User: The target is a DUF4254 domain-containing protein from Nocardia.

Target sequence: MTSSLWQRQLWSPADAGVAAYGDEATDAESLLSPDQLLAAIAGRLADPFPLITWARELGDLHAALISAVLNPRQNAPEVTEAALCSDIAKVIDKINSWAASSVRHDRCARRHTHTFGEVISQVAKTYAEAWWTVLHSDCEELRHSAWVHLGEVRDGYAHLIGDIRAGRVQLPRGWRGIRHTRPAE

Starting binder: DFEELIEELRRVSGSSKDVEVIEEAIDIMMFFYPKYPSDDPGGGLSEEEIKELDKLLFAFRELYLKAVNR

Predicted structure:
């Protein structure tokens, strides 16, 4: 059962023929295209490349978080929500560590305001929200707003990777906040 | 390109009960919509095209809900 709709409409055979991430792809050319990122988040790519795996995990985690927030009566939502938020932060940290070691940086390029993991997490969050509006909202305006917002976040990612590849921007290392600083072990 | 997408989606909507195929169709509609923003007449979808896409979306939503609940 081959995924023909996806390949015909969103992912060209030319993109499939470029094995930019099938190996140790460690420079800016190994960054996913916007279409590849969305496909990874949706679970449509079966490549073991770490960025694809982490994008899928963020998609799943954000979908679970939305369910936990909007259906609090079904579970102990504080525990489930806190665990999901912690897991999201861990995946963001993995992406940021990968980007720091795998994506070449021009010292003279200006720094982007958000980390690479934060940008990808925002795409995954917006994707999960858009899916939620399909399933659970009868409000046409909310659905269209969510889909427009997904497009805006996708375009933001597209501009970021274009700037990285052109050497116009470097990725910040990120700040994890005070949450990871616990007073007791 | 849009016409080909709509024809393929109509064909899938009439013949599939596979949850994974239905999910893929919804994903494609959501991803295709942002590529054709309505505020760009040269690259955007017309009101009529948006209306067609919305009709297909609700057909696939109904198929998805039936497939998941059964």
């Amino acid at each position: 059962m081959t995924s023909s709709l996806w390949q015909r409409q969103l992912w060209s055979p030319a993109d499939a023929g470029v094995a930019a991430y099938g190996d140790e792809a460690t420079d800016a050319e190994s960054l996913l295209s916007p279409d590849q990122l969305l496909a990874a988040i949706a679970g449509r790519l079966a490549d073991p490349f770490p960025l694809i795996t982490w994008a899928r995990e963020l998609g799943d985690l954000h979908a679970a978080l939305i369910s936990a927030v909007l259906n609090p009566r079904q579970n102990a939502p504080e525990v489930t929500e806190a665990a999901l938020c912690s897991d999201i932060a861990k995946v963001i940290d993995k992406i940021n560590s990968w980007a720091a070691s795998s994506v070449r940086h021009d010292r003279c390029a200006r720094r982007h305001t958000h980390t690479f993991g934060e940008v990808i997490s925002q795409v995954a969050k917006t994707y999960a929200e858009a899916w939620w509006t399909v399933l659970h909202s009868d409000c046409e305006e909310l659905r269209h707003s969510a889909w427009v917002h997904l497009g805006e976040v996708r375009d933001g990612y597209a501009h970021l990777i274009g700037d990285i590849r052109a050497g116009r921007v470097q990725l910040p290392r990120g700040w994890r906040g005070i949450r990871h600083t616990r007073p007791a072990e | 390109d849009f016409e080909e997408l709509i024809e393929e989606l109509r064909r899938v909507s009439g013949s599939s009960k596979d949850v994974e195929v239905i999910e893929e169709a919804i994903d494609i509609m959501m991803f295709f919509y942002p590529k054709y923003p309505s505020d760009d007449p040269g690259g955007g979808l017309s009101e009529e095209e948006i209306k067609e896409l919305d009709k297909l979306l609700f057909a696939f939503r109904e198929l998805y809900l039936k497939a998941v609940n059964r």

Expert: Every structure and effect described here comes from computer prediction, with nothing measured.

User: The binder's E23 rests on target W131, and its K35 forms a salt bridge with target D35 near the like-charged R154. Is E23L+K35W a predicted improvement?

Expert: No, it is a large predicted step backward, so the starting binder remains the working design. The mutant has no reliable pose. Losing the salt bridge could contribute, but the substitutions cannot be judged separately.

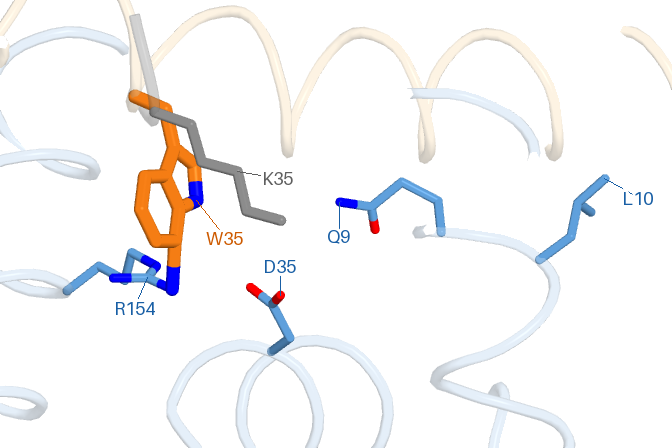
K35W near target D35 and R154, with the old side chain gray, the new one orange and target residues blue. Throughout, dashed lines are the polar contacts of just the one model drawn; the description keeps to bonds found in a majority of the models.

User: Binder I28 touches target L5 and W6, while L57 lies against V134, R143 and W147. Would I28K+L57M be expected to bind less well?

Expert: No, it is predicted to bind better and becomes the working design. K28 has no lasting target contact, and M57 keeps V134 and W147. The pose shifts: binder M30 reaches V134, Y33 reaches H144, and F31 trades A42 for L150, while K35 loses its salt bridge. The gain may come from this reseating.

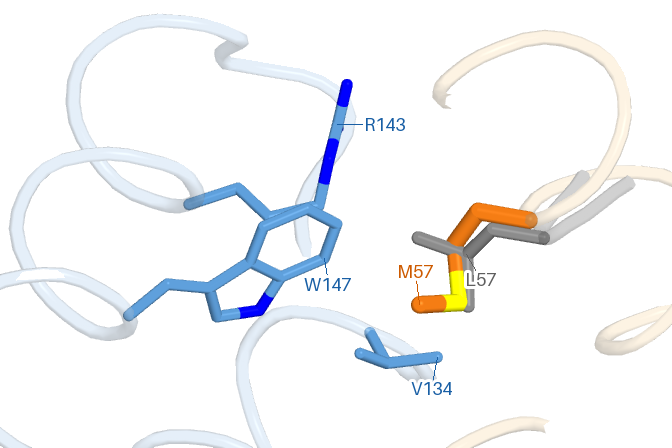
L57M with target V134, R143 and W147.

User: Binder E23 and I26 both touch target W131, and I26 also meets V134. Does E23F+I26L leave predicted affinity intact?

Expert: No, predicted affinity falls sharply, and the mutant finds no convincing pose. Both new side chains are hydrophobic, so greasiness alone seems insufficient beside W131.

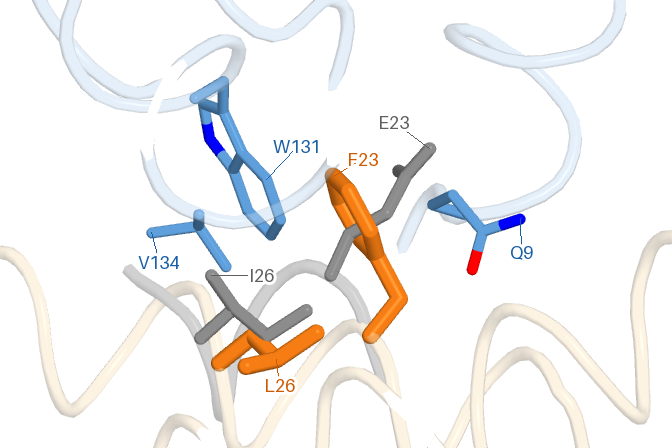
E23F and I26L with target W131 and V134.

User: Binder D27 pairs with target R44 and hydrogen-bonds to Y127 and W131. M30 contacts Y127, A130, W131, V134 and W147; F31 contacts L38, Y127 and L150; F58 touches R143. If I introduce D27K+M30Y+F31D+F58W, does modelled binding go down?

Expert: Yes, modelled binding drops steeply, with no dependable pose. Plausibly, lysine repels target R44 and aspartate is costly to bury in the hydrophobic patch that holds F31.

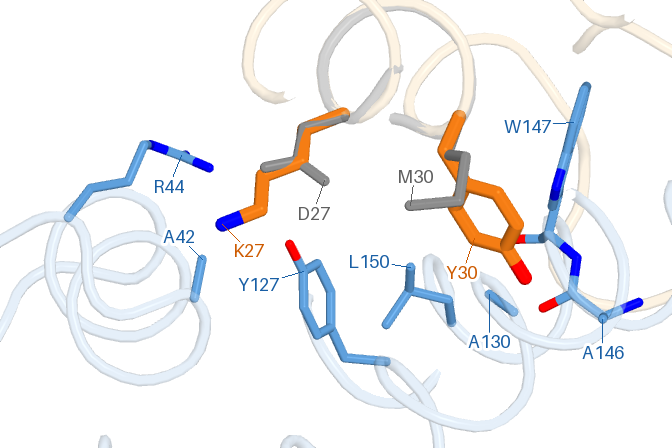
M30Y and D27K, overlaid on the earlier pose, near target R44, Y127, A130 and W147.

User: Binder M30 has those same neighbors, P34 grazes target W147, V148 and G151, I50 grazes H144, and loop residue P37 has no stable contact. Should M30L+P34A+P37H+I50A bind worse in the predictions?

Expert: No, it should bind better, and it becomes the working design. L30 sits against target A130, W131 and W147, A34 meets L150, H37 reaches V148, and A50 still skims H144. Binder F31 trades L150 for A39, and K35 regains its bridge to target D35. Replacing prolines may let the end of helix 2 settle closer, though no substitution earns the credit alone.

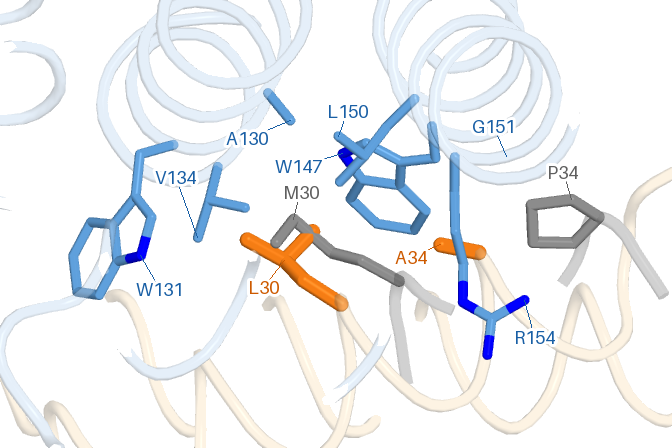
M30L and P34A with target A130, W131, W147 and L150.

User: Binder F31 now nestles against target L38, A39 and Y127, and H37 against V148. Is F31W+H37F a predicted improvement?

Expert: No, it is a predicted step backward. F37 keeps V148, but W31 loses Y127. Binder K35 loses its salt bridge, although S38 gains a hydrogen bond to the target's G151 backbone. Tryptophan may be too bulky to sit as phenylalanine does.

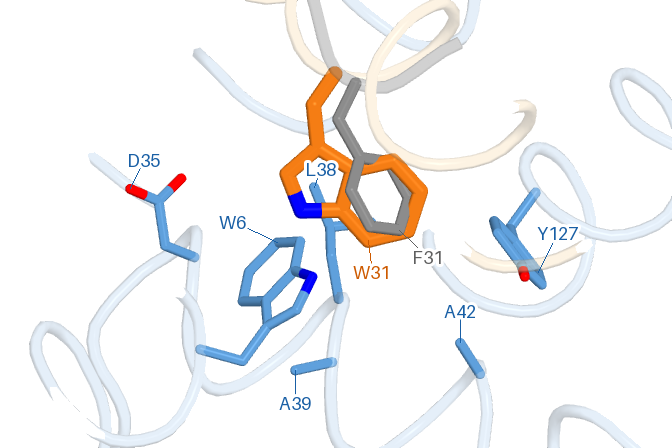
F31W with target L38, A39 and Y127.

User: Besides F31, binder S38 hydrogen-bonds to target D155, and M57 touches V134 and W147. D54, near the like-charged E140, pairs with R143 and contacts H144 and W147. Would F31L+S38N+D54G+M57I be expected to bind less well?

Expert: Yes, far less well by prediction. L31 keeps only target L38, N38 loses its partner, and G54 merely brushes W147, while I57 retains methionine's contacts. Thinner packing and lost polar bonds probably add up, and glycine may also loosen helix 3.

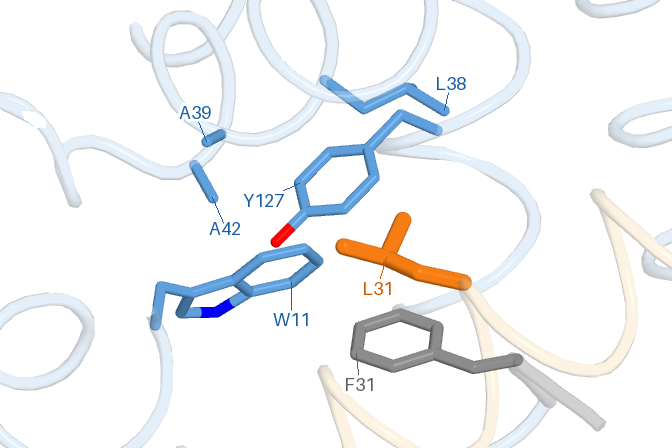
F31L with target L38, A39 and Y127.

User: Binder E20 grazes target R44, E23 touches W131, L30 contacts A130, W131 and W147, and Y33 lies on W147 and V148. Does E20A+E23R+L30V+Y33W leave predicted affinity intact?

Expert: No, predicted affinity drops heavily. A20 still grazes target R44, R23 adds a hydrogen bond to Y127, and W33 trades V148 for H144. V30 reaches only W147, suggesting that valine is too short to fill this central spot.

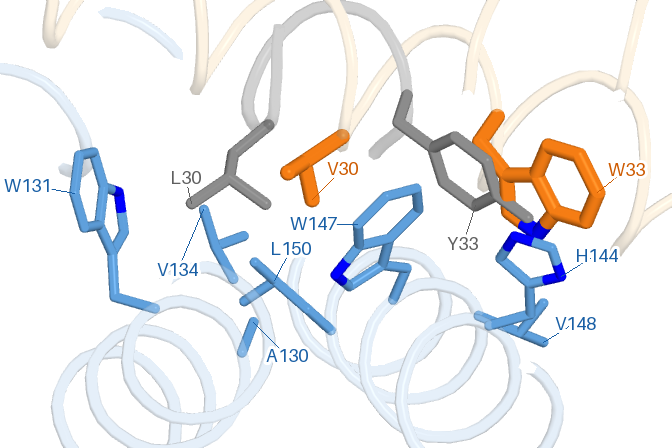
L30V and Y33W with target A130, W131, H144 and W147.

User: If I introduce just F31L+D54G, changing the binder's ring beside target Y127 and its partner for R143, does modelled binding go down?

Expert: Yes, modelled binding falls a long way. Again L31 holds only target L38 and G54 loses the salt bridge. Binder D27 also loses its hydrogen bond to W131. This pair is enough for a large loss without S38N or M57I.

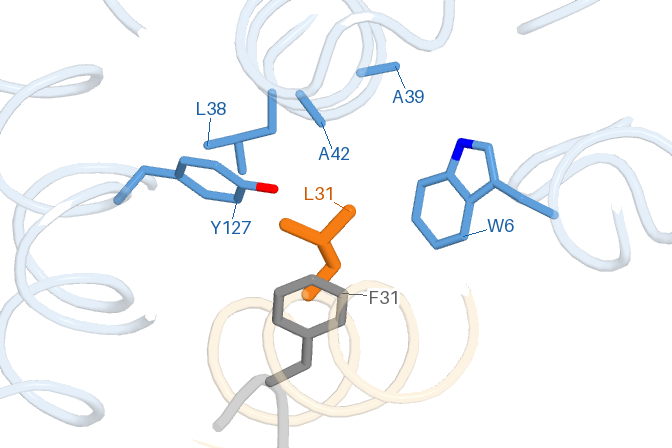
F31L with target L38, A39 and Y127.

User: Binder E20 skims target R44, D27 bonds to R44, Y127 and W131, F31 meets L38, A39 and Y127, and Y33 covers W147 and V148. Should E20D+D27V+F31L+Y33F bind worse in the predictions?

Expert: Yes, it should bind worse than the working design. D20 changes little. V27 touches target A42 and W131 but cannot make aspartate's polar bonds, L31 keeps only L38, and F33 only W147. The new hydrophobic contacts apparently fail to repay those losses.

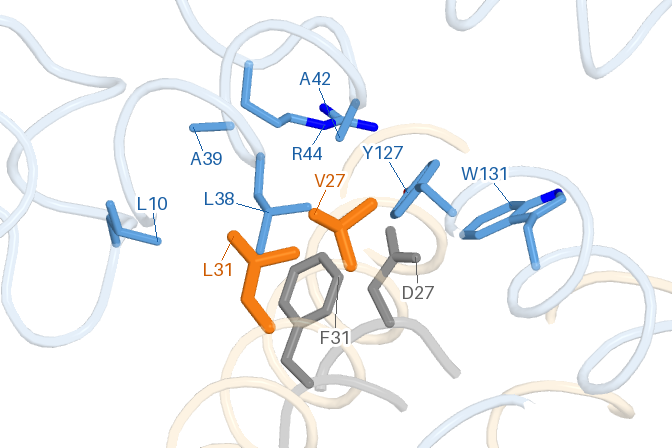
D27V and F31L with target L38, A42, R44, Y127 and W131.

User: Binder E23 touches target W131, I26 spans W131 and V134, F31 sits by L38, A39 and Y127, and A50 brushes H144. Is E23M+I26A+F31L+A50Q a predicted improvement?

Expert: No, it is a major predicted setback. The pose shifts, with M23 barely reaching target W131, A26 losing V134 and L31 retaining only L38. Q50 rests on H144, but that probably cannot offset the weaker packing along helix 2.

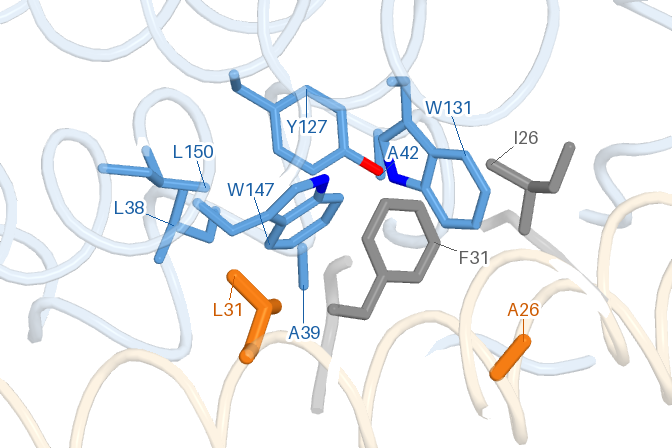
F31L and I26A with target L38, Y127 and W131.

User: Binder R61 contacts target V134, L135 and H136, hydrogen-bonds to the L135 and S137 backbone, and pairs with D138. E20 grazes R44. Would E20D+R61Q be expected to bind less well?

Expert: Yes, it is predicted to bind less well. Q61 keeps only target V134, and binder D54 loses its bridge to R143. Since D20 grazes R44 as before, the likelier cause is losing arginine's reach and charge.

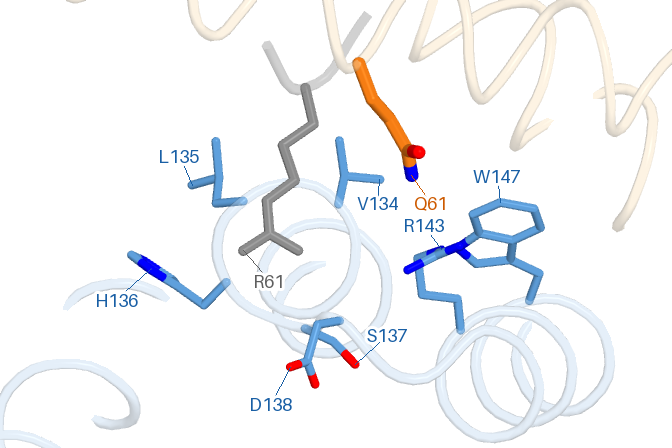
R61Q with target V134, L135, S137 and D138.

User: Binder I6 has no regular target contact, while F31, S38 and D54 engage target Y127, D155 and R143, respectively. Does I6M+F31L+S38N+D54G leave predicted affinity intact?

Expert: No, predicted affinity drops, though less than with F31L+D54G alone. M6 and G54 make no lasting contact, and N38 skims target D155. In a shifted pose, L31 holds both L38 and Y127, and binder L30 also reaches Y127, which may soften the loss.

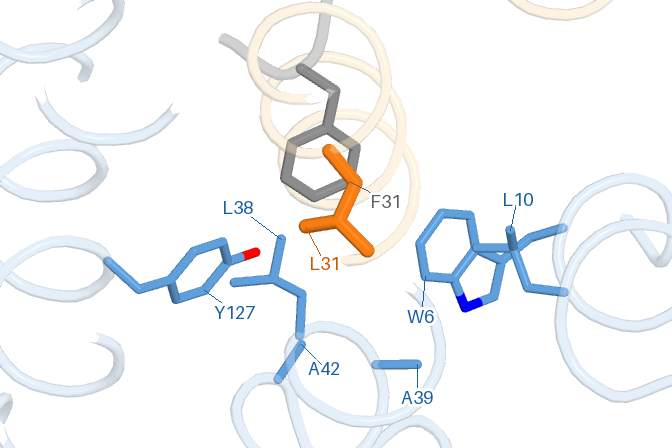
F31L with target L38 and Y127.

User: Binder L30 sits among target A130, W131 and W147, and K51 pairs with E140. If I introduce L30V+K51P, does modelled binding go down?

Expert: Yes, modelled binding drops. V30 again reaches only target W147, and P51 gives up the salt bridge. Proline may also strain helix 3, so the blame cannot go to valine alone.

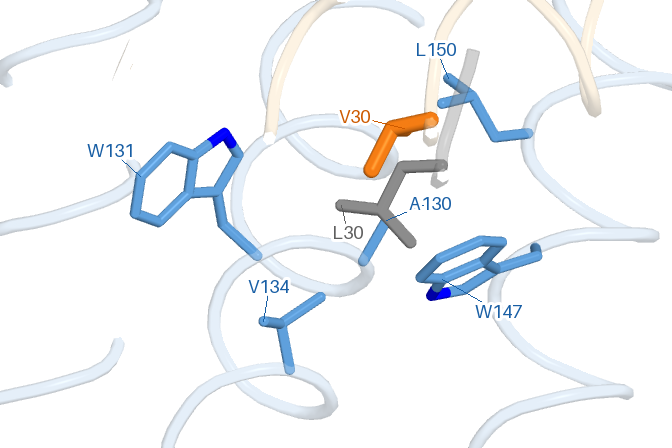
L30V with target A130, W131 and W147.

User: Binder I26 lies across target W131 and V134, and K51 has that bridge to E140. Should I26Q+K51L bind worse in the predictions?

Expert: Yes, it should bind much worse. Q26 keeps target W131 and hydrogen-bonds to Q7, but leaves V134, and L51 has no steady partner. The pose shifts, and binder D27 loses its hydrogen bond to Y127. A polar side chain may suit the hydrophobic patch poorly, with the lost bridge adding to the cost.

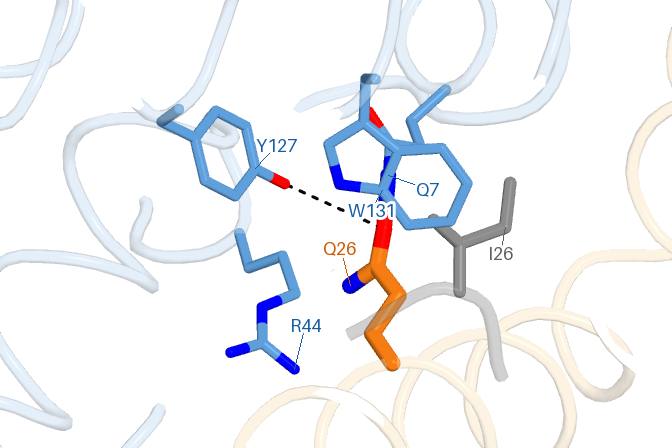
I26Q with target Q7, Y127 and W131, the old binder overlaid on the new pose.

User: Binder E20 brushes target R44, E23 meets W131, L30 touches A130, W131 and W147, and A34 faces L150. Is E20L+E23A+L30F+A34Q a predicted improvement?

Expert: No, predicted binding is far weaker, and no trustworthy pose emerges. Larger side chains at binder positions 30 and 34 may crowd the target, but that remains a guess.

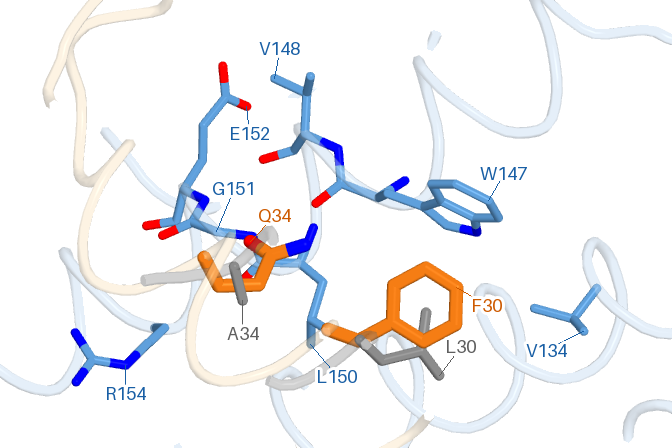
L30F and A34Q, overlaid on the earlier pose, near target V134, W147 and L150.

User: Binder I26 touches target W131 and V134, while E62 has no persistent contact. Would I26M+E62K be expected to bind less well?

Expert: No, it is predicted to bind about as well, and the working design stays unchanged. M26 keeps target W131 without V134, and K62 remains unengaged. Methionine may preserve enough hydrophobic cover, so the V134 contact from this position seems dispensable.

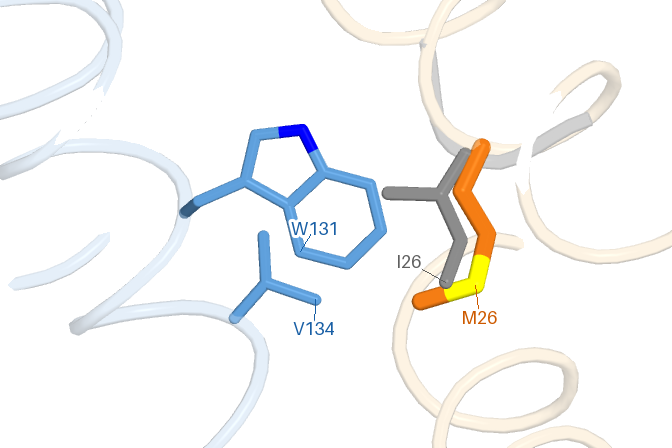
I26M with target W131 and V134.

User: Which design comes out best, and what does this target want?

Expert: The best carries I28K+L57M and M30L+P34A+P37H+I50A. It is predicted to bind far better than the start, with a confidently modelled interface.

Final binder: DFEELIEELRRVSGSSKDVEVIEEAIDKMLFFYAKYHSDDPGGGLSEEEAKELDKLMFAFRELYLKAVNR

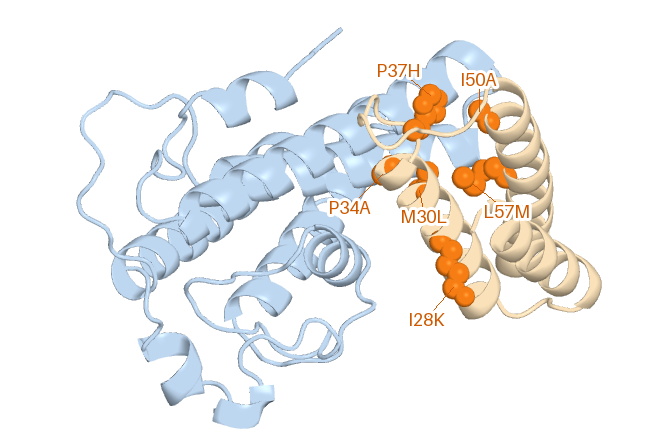
The final complex, with the target pale blue, the binder pale orange and side chains that differ from the start as orange spheres.

The predictions favor a well-fitted hydrophobic center. On the binder, that means isoleucine or methionine at 26 against target W131, leucine at 30 between A130, W131 and W147, and phenylalanine at 31 against L38, A39 and Y127. Binder Y33, A34, H37 and M57 extend the packing over target W147, V148, L150 and V134.

Around this center, they favor complementary charges: binder D27 with target R44, K35 with D35, K51 with E140, D54 with R143, and R61 with D138 and the nearby backbone.

They disfavor removing those charges, replacing binder E23, putting alanine or glutamine at 26, using valine or an aromatic ring at 30, and replacing F31. Because the substitutions come in groups, these preferences are inferences, best supported where a pattern recurs, as at positions 30 and 31.